An arginine-rich protein surface poses a particular chemical problem. Each arginine ends in a positively charged guanidinium group that donates hydrogen bonds, yet that group sits on a long, flexible, largely hydrocarbon stalk, so a binder has to accommodate charge and shape together. The site examined here, on an archease domain-containing protein from Phycisphaerales, displayed such residues across its strands and loops. The binder was a 117-residue nanobody, numbered sequentially along its chain rather than by an antibody convention.

Target sequence: MTTHVFRFRFASGVDLAEAESTLHLAILAVEGLFGEARVRMEVSYCMDAPRSALLIDGGSTVGDAVIRIFTAFLTREFGAGAFSVRRVAAATRICQRDRVSSWTAA

Starting nanobody: QVQLAESGGGLVQPGGSLRLSCSASGGIFPIAFMGWYRQAPGKQRELVASIEFGESGLTNYADSVKGRFTISRDNVEKRVYLEMNNLKPEDTAVYYCNAETNYADYWGQGTQVTVSS

Structure prediction before any mutation:
């Protein structure tokens, strides 16, 4: 059970679909380091489109690598001022609409 | 538990201006974002503008209000403001203040904005 949920919020002008593609690139890079199976088991994410946000749940060394690489890619692509990231309480707000994905809120 | 108090709504003619204000009180956790959402009859609630209370002050505006609305904050007073200029009939809605912490979202009671000739 992971306790590391990170919420990314994006400024106006950031295309959320592009940000999701950037996350896929970061995931691919981490898969090269740790193997696809570990990443699939240890990392999940979901989109909060109405708030121009996404959440990543990754409470391990693998998850930390995804967060670090994703943040670096976002900074290079959009600039450091185009997003913010913060740690939030586990699962209670992750993708409440998608009851099948990731951590489920009570 | 955070309590939100909104003010500044009302009736205005097209092209007019209004300034909404919202203050947050109570709660023991820092506020991460505050913002304004609106809901017109028969429609879903939508983001109007949000602002980060951290150092960066990250902002996001709905495309429909860019250039006309400006969000600003007062971190000390835990207040957020929405200056609405060049108002259009399509802006008519109940406007809700929102505050987001790392643990929960909080919502105001809503204030009616009506833009009509």

All structures and outcomes described here were computed, not measured. Each variant was made from the best design then available, called the template, and compared with it.

In the starting model, the nanobody's CDR2 and adjoining framework lay along the target segment from Arg9 to Ser12, while Ala32 and Phe33 of CDR1 rested against the target's Arg86. CDR3 reached the target's Arg7, Arg9, Arg51 and Arg86 and the loop bearing Val88 and Ala89.

Once N102T was made in CDR3, the predicted interaction with the target was severely undermined. Asn102 had hydrogen-bonded to the target's Arg86, packed against Val88 and paired its backbone with that of Ala89. Threonine lay against Val88 and Ala89 but formed neither hydrogen bond, suggesting that its short, branched side chain was a poor stand-in for the amide.

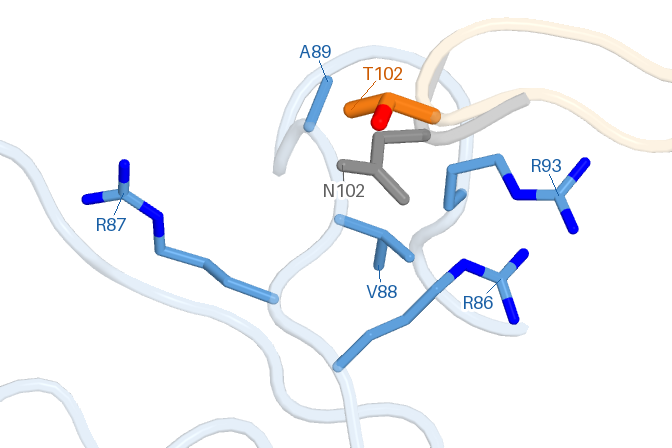
N102T beside target Arg86, Val88 and Ala89, with the old side chain gray, the new one orange and target residues blue. These views use one predicted model apiece and draw its polar contacts as dashes; the description keeps to bonds found in a majority of the models.

The L58M variant, altered in CDR2, was predicted to bind better and became the template. Leu58 had rested on the target's Arg9, Phe10, Ala11, Ala82 and Phe83, and methionine retained all but Ala82. Elsewhere, the nanobody's Phe33 exchanged contact with Arg86 for Ser84, and its framework Tyr37 gained packing against Arg51. An unbranched, flexible hydrophobe may have let the surrounding interface settle more comfortably.

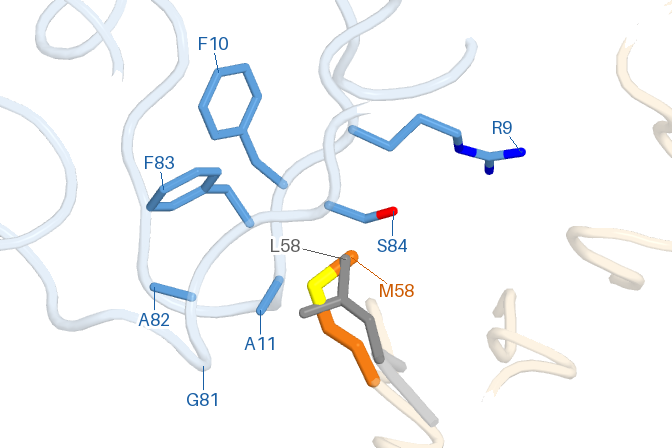
L58M among target Arg9, Phe10, Ala11, Ala82 and Phe83.

D105V, when placed in the template's CDR3, shifted predicted binding sharply for the worse. Asp105 had formed a salt bridge with the target's Arg51, whereas the valine variant could not be placed reliably on the target. Valine offers no charge, so the loss of that ion pair was the likely cause.

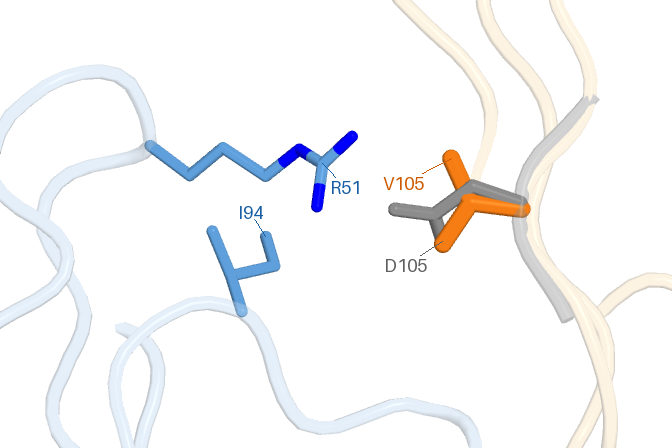
D105V laid onto the template's pose, near target Arg51 and Ile94.

The F33Y variant, altered in CDR1, was projected to bind far more weakly than the template. Phe33 had packed against the target's Arg9 and Ser84. Tyrosine kept Arg9, touched Arg86 and hydrogen-bonded to Ser84, but the nanobody's Glu52 lost its own hydrogen bond to that serine. The added hydroxyl may therefore have displaced an existing partner instead of supplying an extra one.

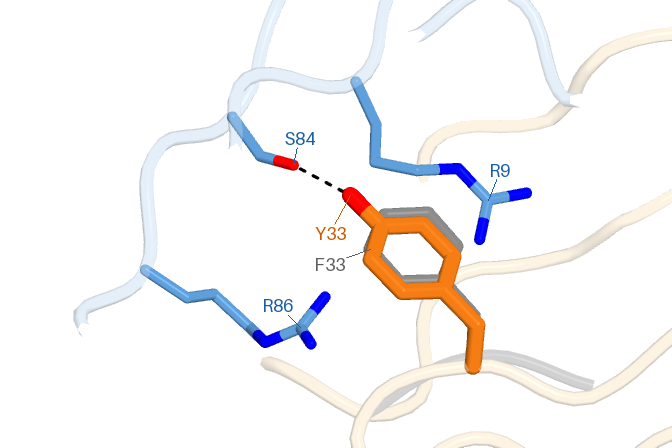
F33Y with target Arg9, Ser84 and Arg86.

With N102H in place, the modelled nanobody bound much less well. No dependable arrangement of the complex emerged, so the bonds from Asn102 to the target's Arg86 and Ala89 had no identifiable replacements. Histidine can also form hydrogen bonds, but its bulkier ring plausibly could not reproduce the amide's geometry.

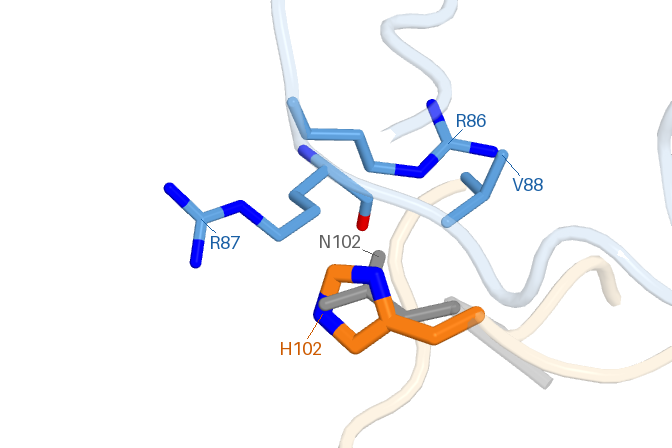
N102H near target Arg86, Arg87 and Val88.

Given N102E, the variant was expected to fall far short of the template. Glutamate preserved the backbone pairing with the target's Ala89 but lay against Arg87 and Val88 without bonding to Arg86, and the nanobody's Glu100 lost its packing on Arg7. Despite its complementary charge, the longer side chain apparently could not engage Arg86 as asparagine had.

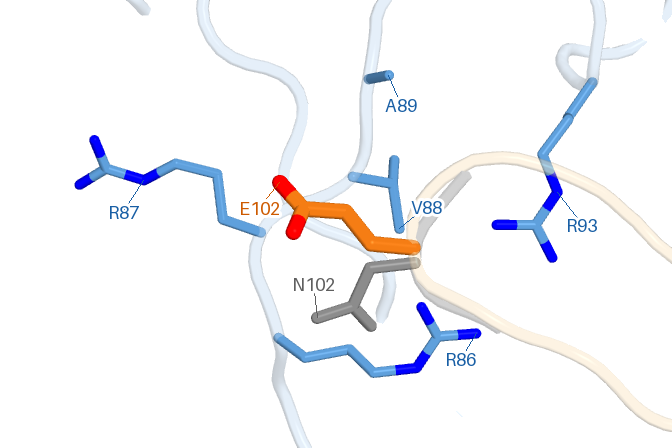
N102E with target Arg86, Arg87, Val88 and Ala89.

Once N98D was introduced in CDR3, the computed interaction was weakened. Asn98 had only grazed the target's Arg51, and aspartate made no persistent contact with the target. The new charge thus found no partner, although such marginal contacts did not explain the decline.

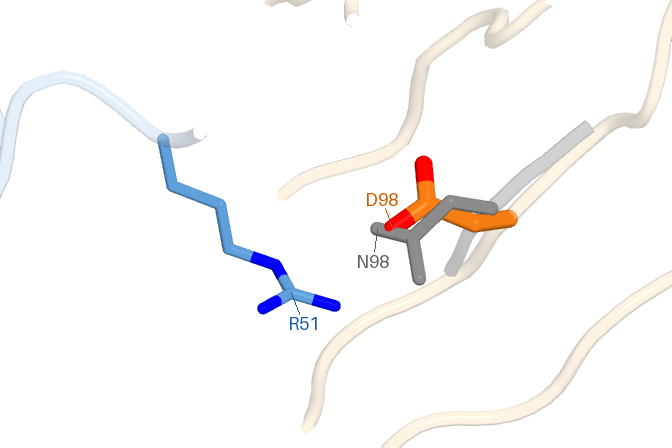
N98D near target Arg51.

The D105E variant bound better in the prediction and became the template, carrying Met58 with it. Glutamate maintained the salt bridge that aspartate had made with the target's Arg51 and also packed against that residue. The extra methylene probably gave a closer fit while preserving the charge that valine had lacked. The gain came even though the nanobody's Ser50 lost a hydrogen bond to Arg9.

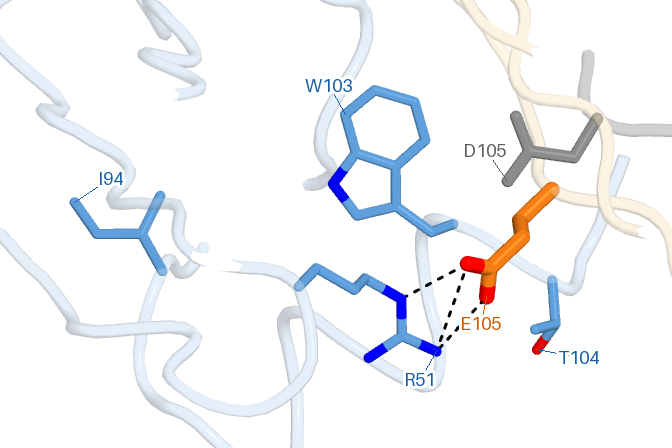
D105E with target Arg51, Ile94, Trp103 and Thr104.

E100L, placed in this template's CDR3, moved predicted binding steeply downward. Glu100 had packed against the target's Arg7 and formed salt bridges with Arg7, Arg9 and Arg86; with leucine, the complex had no trustworthy geometry. A hydrocarbon of similar size presumably left this cluster of positive charge without its counterion.

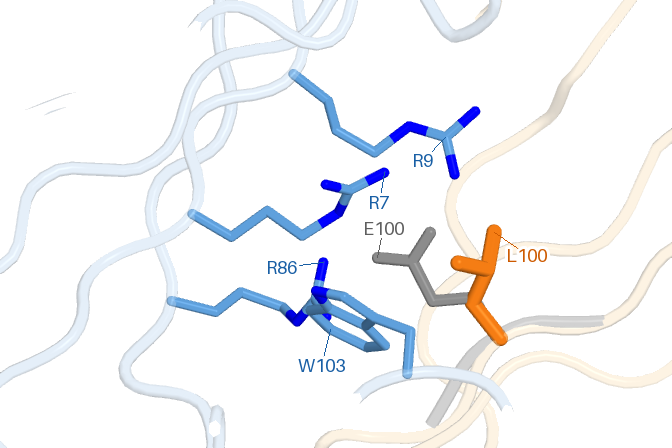
E100L laid onto the template's pose, among target Arg7, Arg9 and Arg86.

N102T, now combined with Met58 and Glu105, was forecast to give much weaker binding than the template. Threonine kept the backbone bond to the target's Ala89 and packed on Val88 and Ala89, but lacked the asparagine's contact with Met1 and its hydrogen bond to Arg86. The nanobody's Glu100 gained packing on Arg86, while Glu105 lost its packing on Arg51. As with N102E, backbone pairing alone seemed insufficient, which pointed to the Arg86 bond as the important feature.

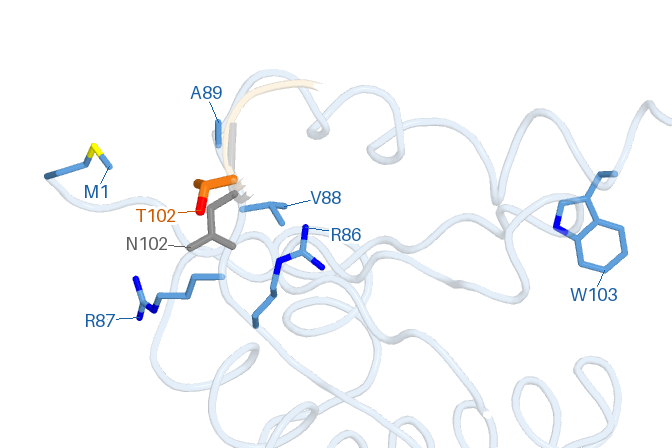
N102T with target Met1, Arg86, Val88 and Ala89.

With S50K in CDR2, the modelled binding was far poorer. Ser50 had made only glancing contact with the target's Arg9, and the lysine variant yielded no credible docking. A long, positive side chain beside that arginine could have caused both crowding and repulsion.

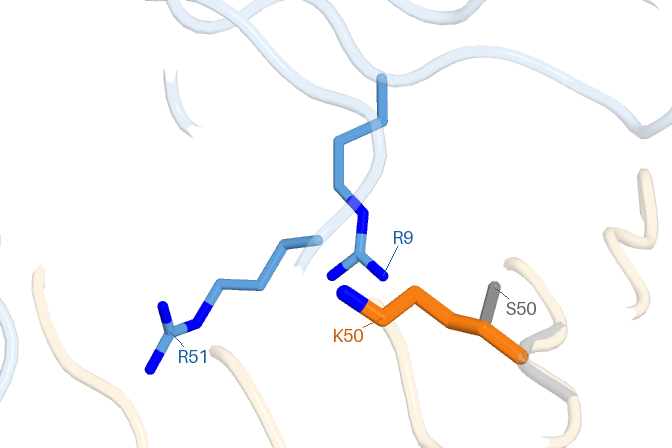
S50K laid onto the template's pose, near target Arg9 and Arg51.

Given Y106P in CDR3, the variant was expected to trail the template by a wide margin. Neither tyrosine nor proline touched the target consistently, so any effect was probably indirect. The nanobody's Met58 lost packing on Ser84 and its Glu105 on Arg51, although Ser50 and Asn60 gained hydrogen bonds to Arg9 and Ser12, respectively, and Glu100 gained packing on Arg86. These mixed changes did not account for so large a drop, but proline restricts the backbone and may have distorted the loop next to Glu105.

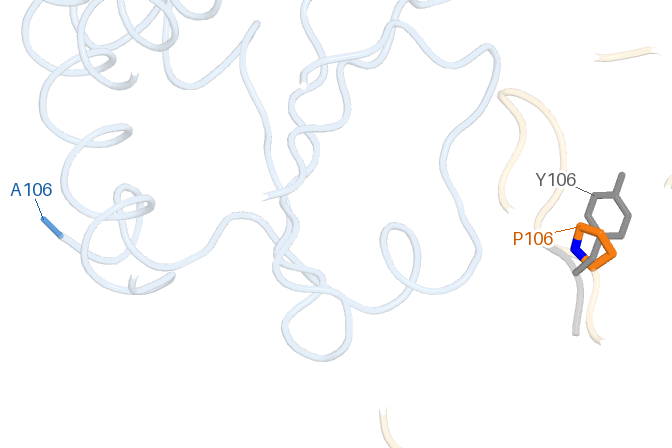
Y106P near target Ala106.

Once S50R was made, the predicted interaction was greatly impaired. The serine's faint contact with the target's Arg9 gave way to a complex that could not be positioned with any certainty. Together with S50K, this suggested that the position did not tolerate a large cation, though size and charge could not be separated.

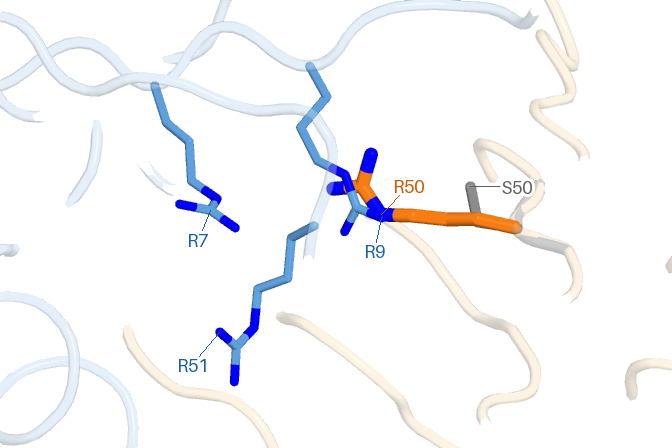
S50R laid onto the template's pose, near target Arg7, Arg9 and Arg51.

The F33E variant was computed to bind much worse and was set aside. The phenyl ring had lain against the target's Arg9 and Ser84, and glutamate produced no convincing binding mode. Although arginines were close by, a carboxylate apparently could not replace the ring's broad nonpolar face.

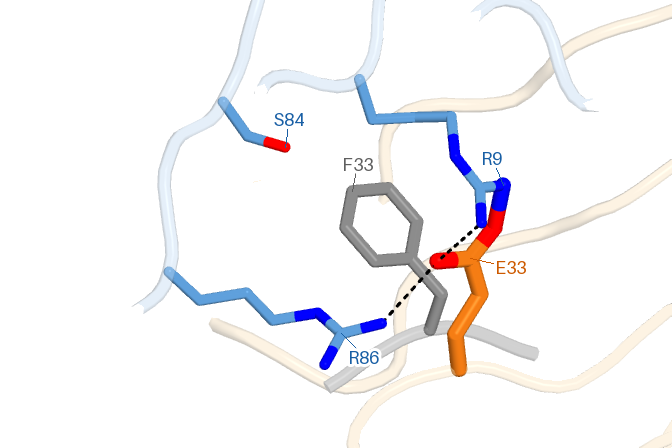
F33E laid onto no other change, shown with target Arg9, Ser84 and Arg86.

F33T, when placed in the template, shifted predicted binding strongly in the unfavorable direction. The model was too uncertain to show what replaced the ring's packing on the target's Arg9 and Ser84. Threonine was probably too small to fill that space. With the tyrosine and glutamate results, this implied a preference for an aromatic ring free of polar groups.

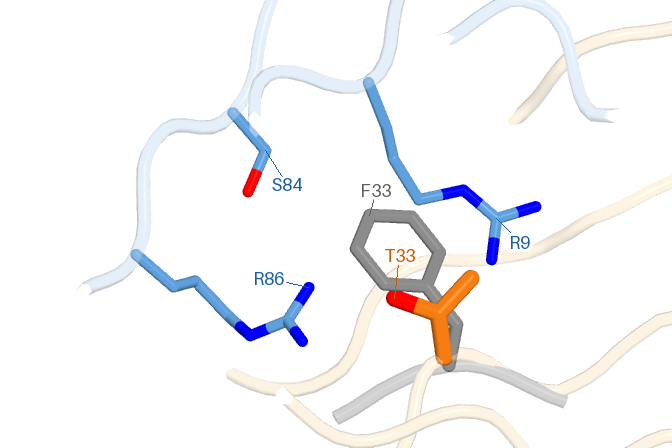
F33T laid onto the template's pose, near target Arg9, Ser84 and Arg86.

The A104D variant, altered in CDR3, was projected to bind about as well as the template, which was retained. Ala104 had merely brushed the target's Trp103, and aspartate formed no lasting contact. The position appeared peripheral, with an added charge bringing neither clear benefit nor clear cost.

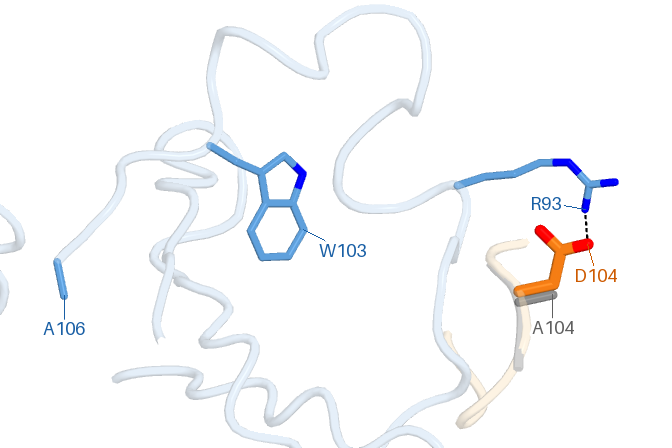
A104D near target Arg93, Trp103 and Ala106.

The best design overall was L58M+D105E. It was predicted to bind far better than the starting nanobody, and its interface was modelled with confidence.

Final nanobody: QVQLAESGGGLVQPGGSLRLSCSASGGIFPIAFMGWYRQAPGKQRELVASIEFGESGMTNYADSVKGRFTISRDNVEKRVYLEMNNLKPEDTAVYYCNAETNYAEYWGQGTQVTVSS

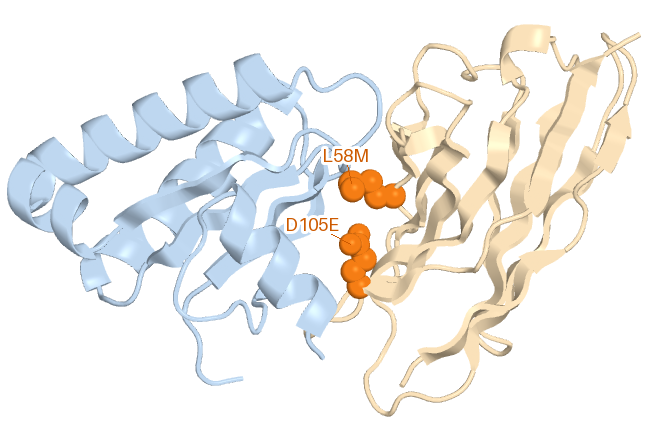
The whole final complex, with the target pale blue, the nanobody pale orange and the substituted side chains Met58 and Glu105 as orange spheres.

Taken together, the predictions favored a binder that met this target's arginines with precisely placed acids: glutamate at position 100 for Arg7, Arg9 and Arg86, and glutamate in preference to aspartate at 105 for Arg51. They also favored asparagine at 102 to hydrogen-bond with Arg86, phenylalanine at 33 against Arg9 and Ser84, and flexible methionine at 58 over Arg9, Phe10, Ala11, Phe83 and Ser84. The nanobody's Thr59, Asn60 and Tyr61 supplied backbone-mediated hydrogen bonds to the target's Phe10 and Ser12, although these positions were never varied.

The predictions disfavored hydrophobic replacements for the salt-bridging acids, large cations at 50, proline at 106 and even closely related substitutes at 33 and 102. Extra negative charge was no general remedy, since it was neutral at 104 and detrimental at 33, 98 and 102. In these models, an acid was useful where its position and reach allowed it to pair with an arginine.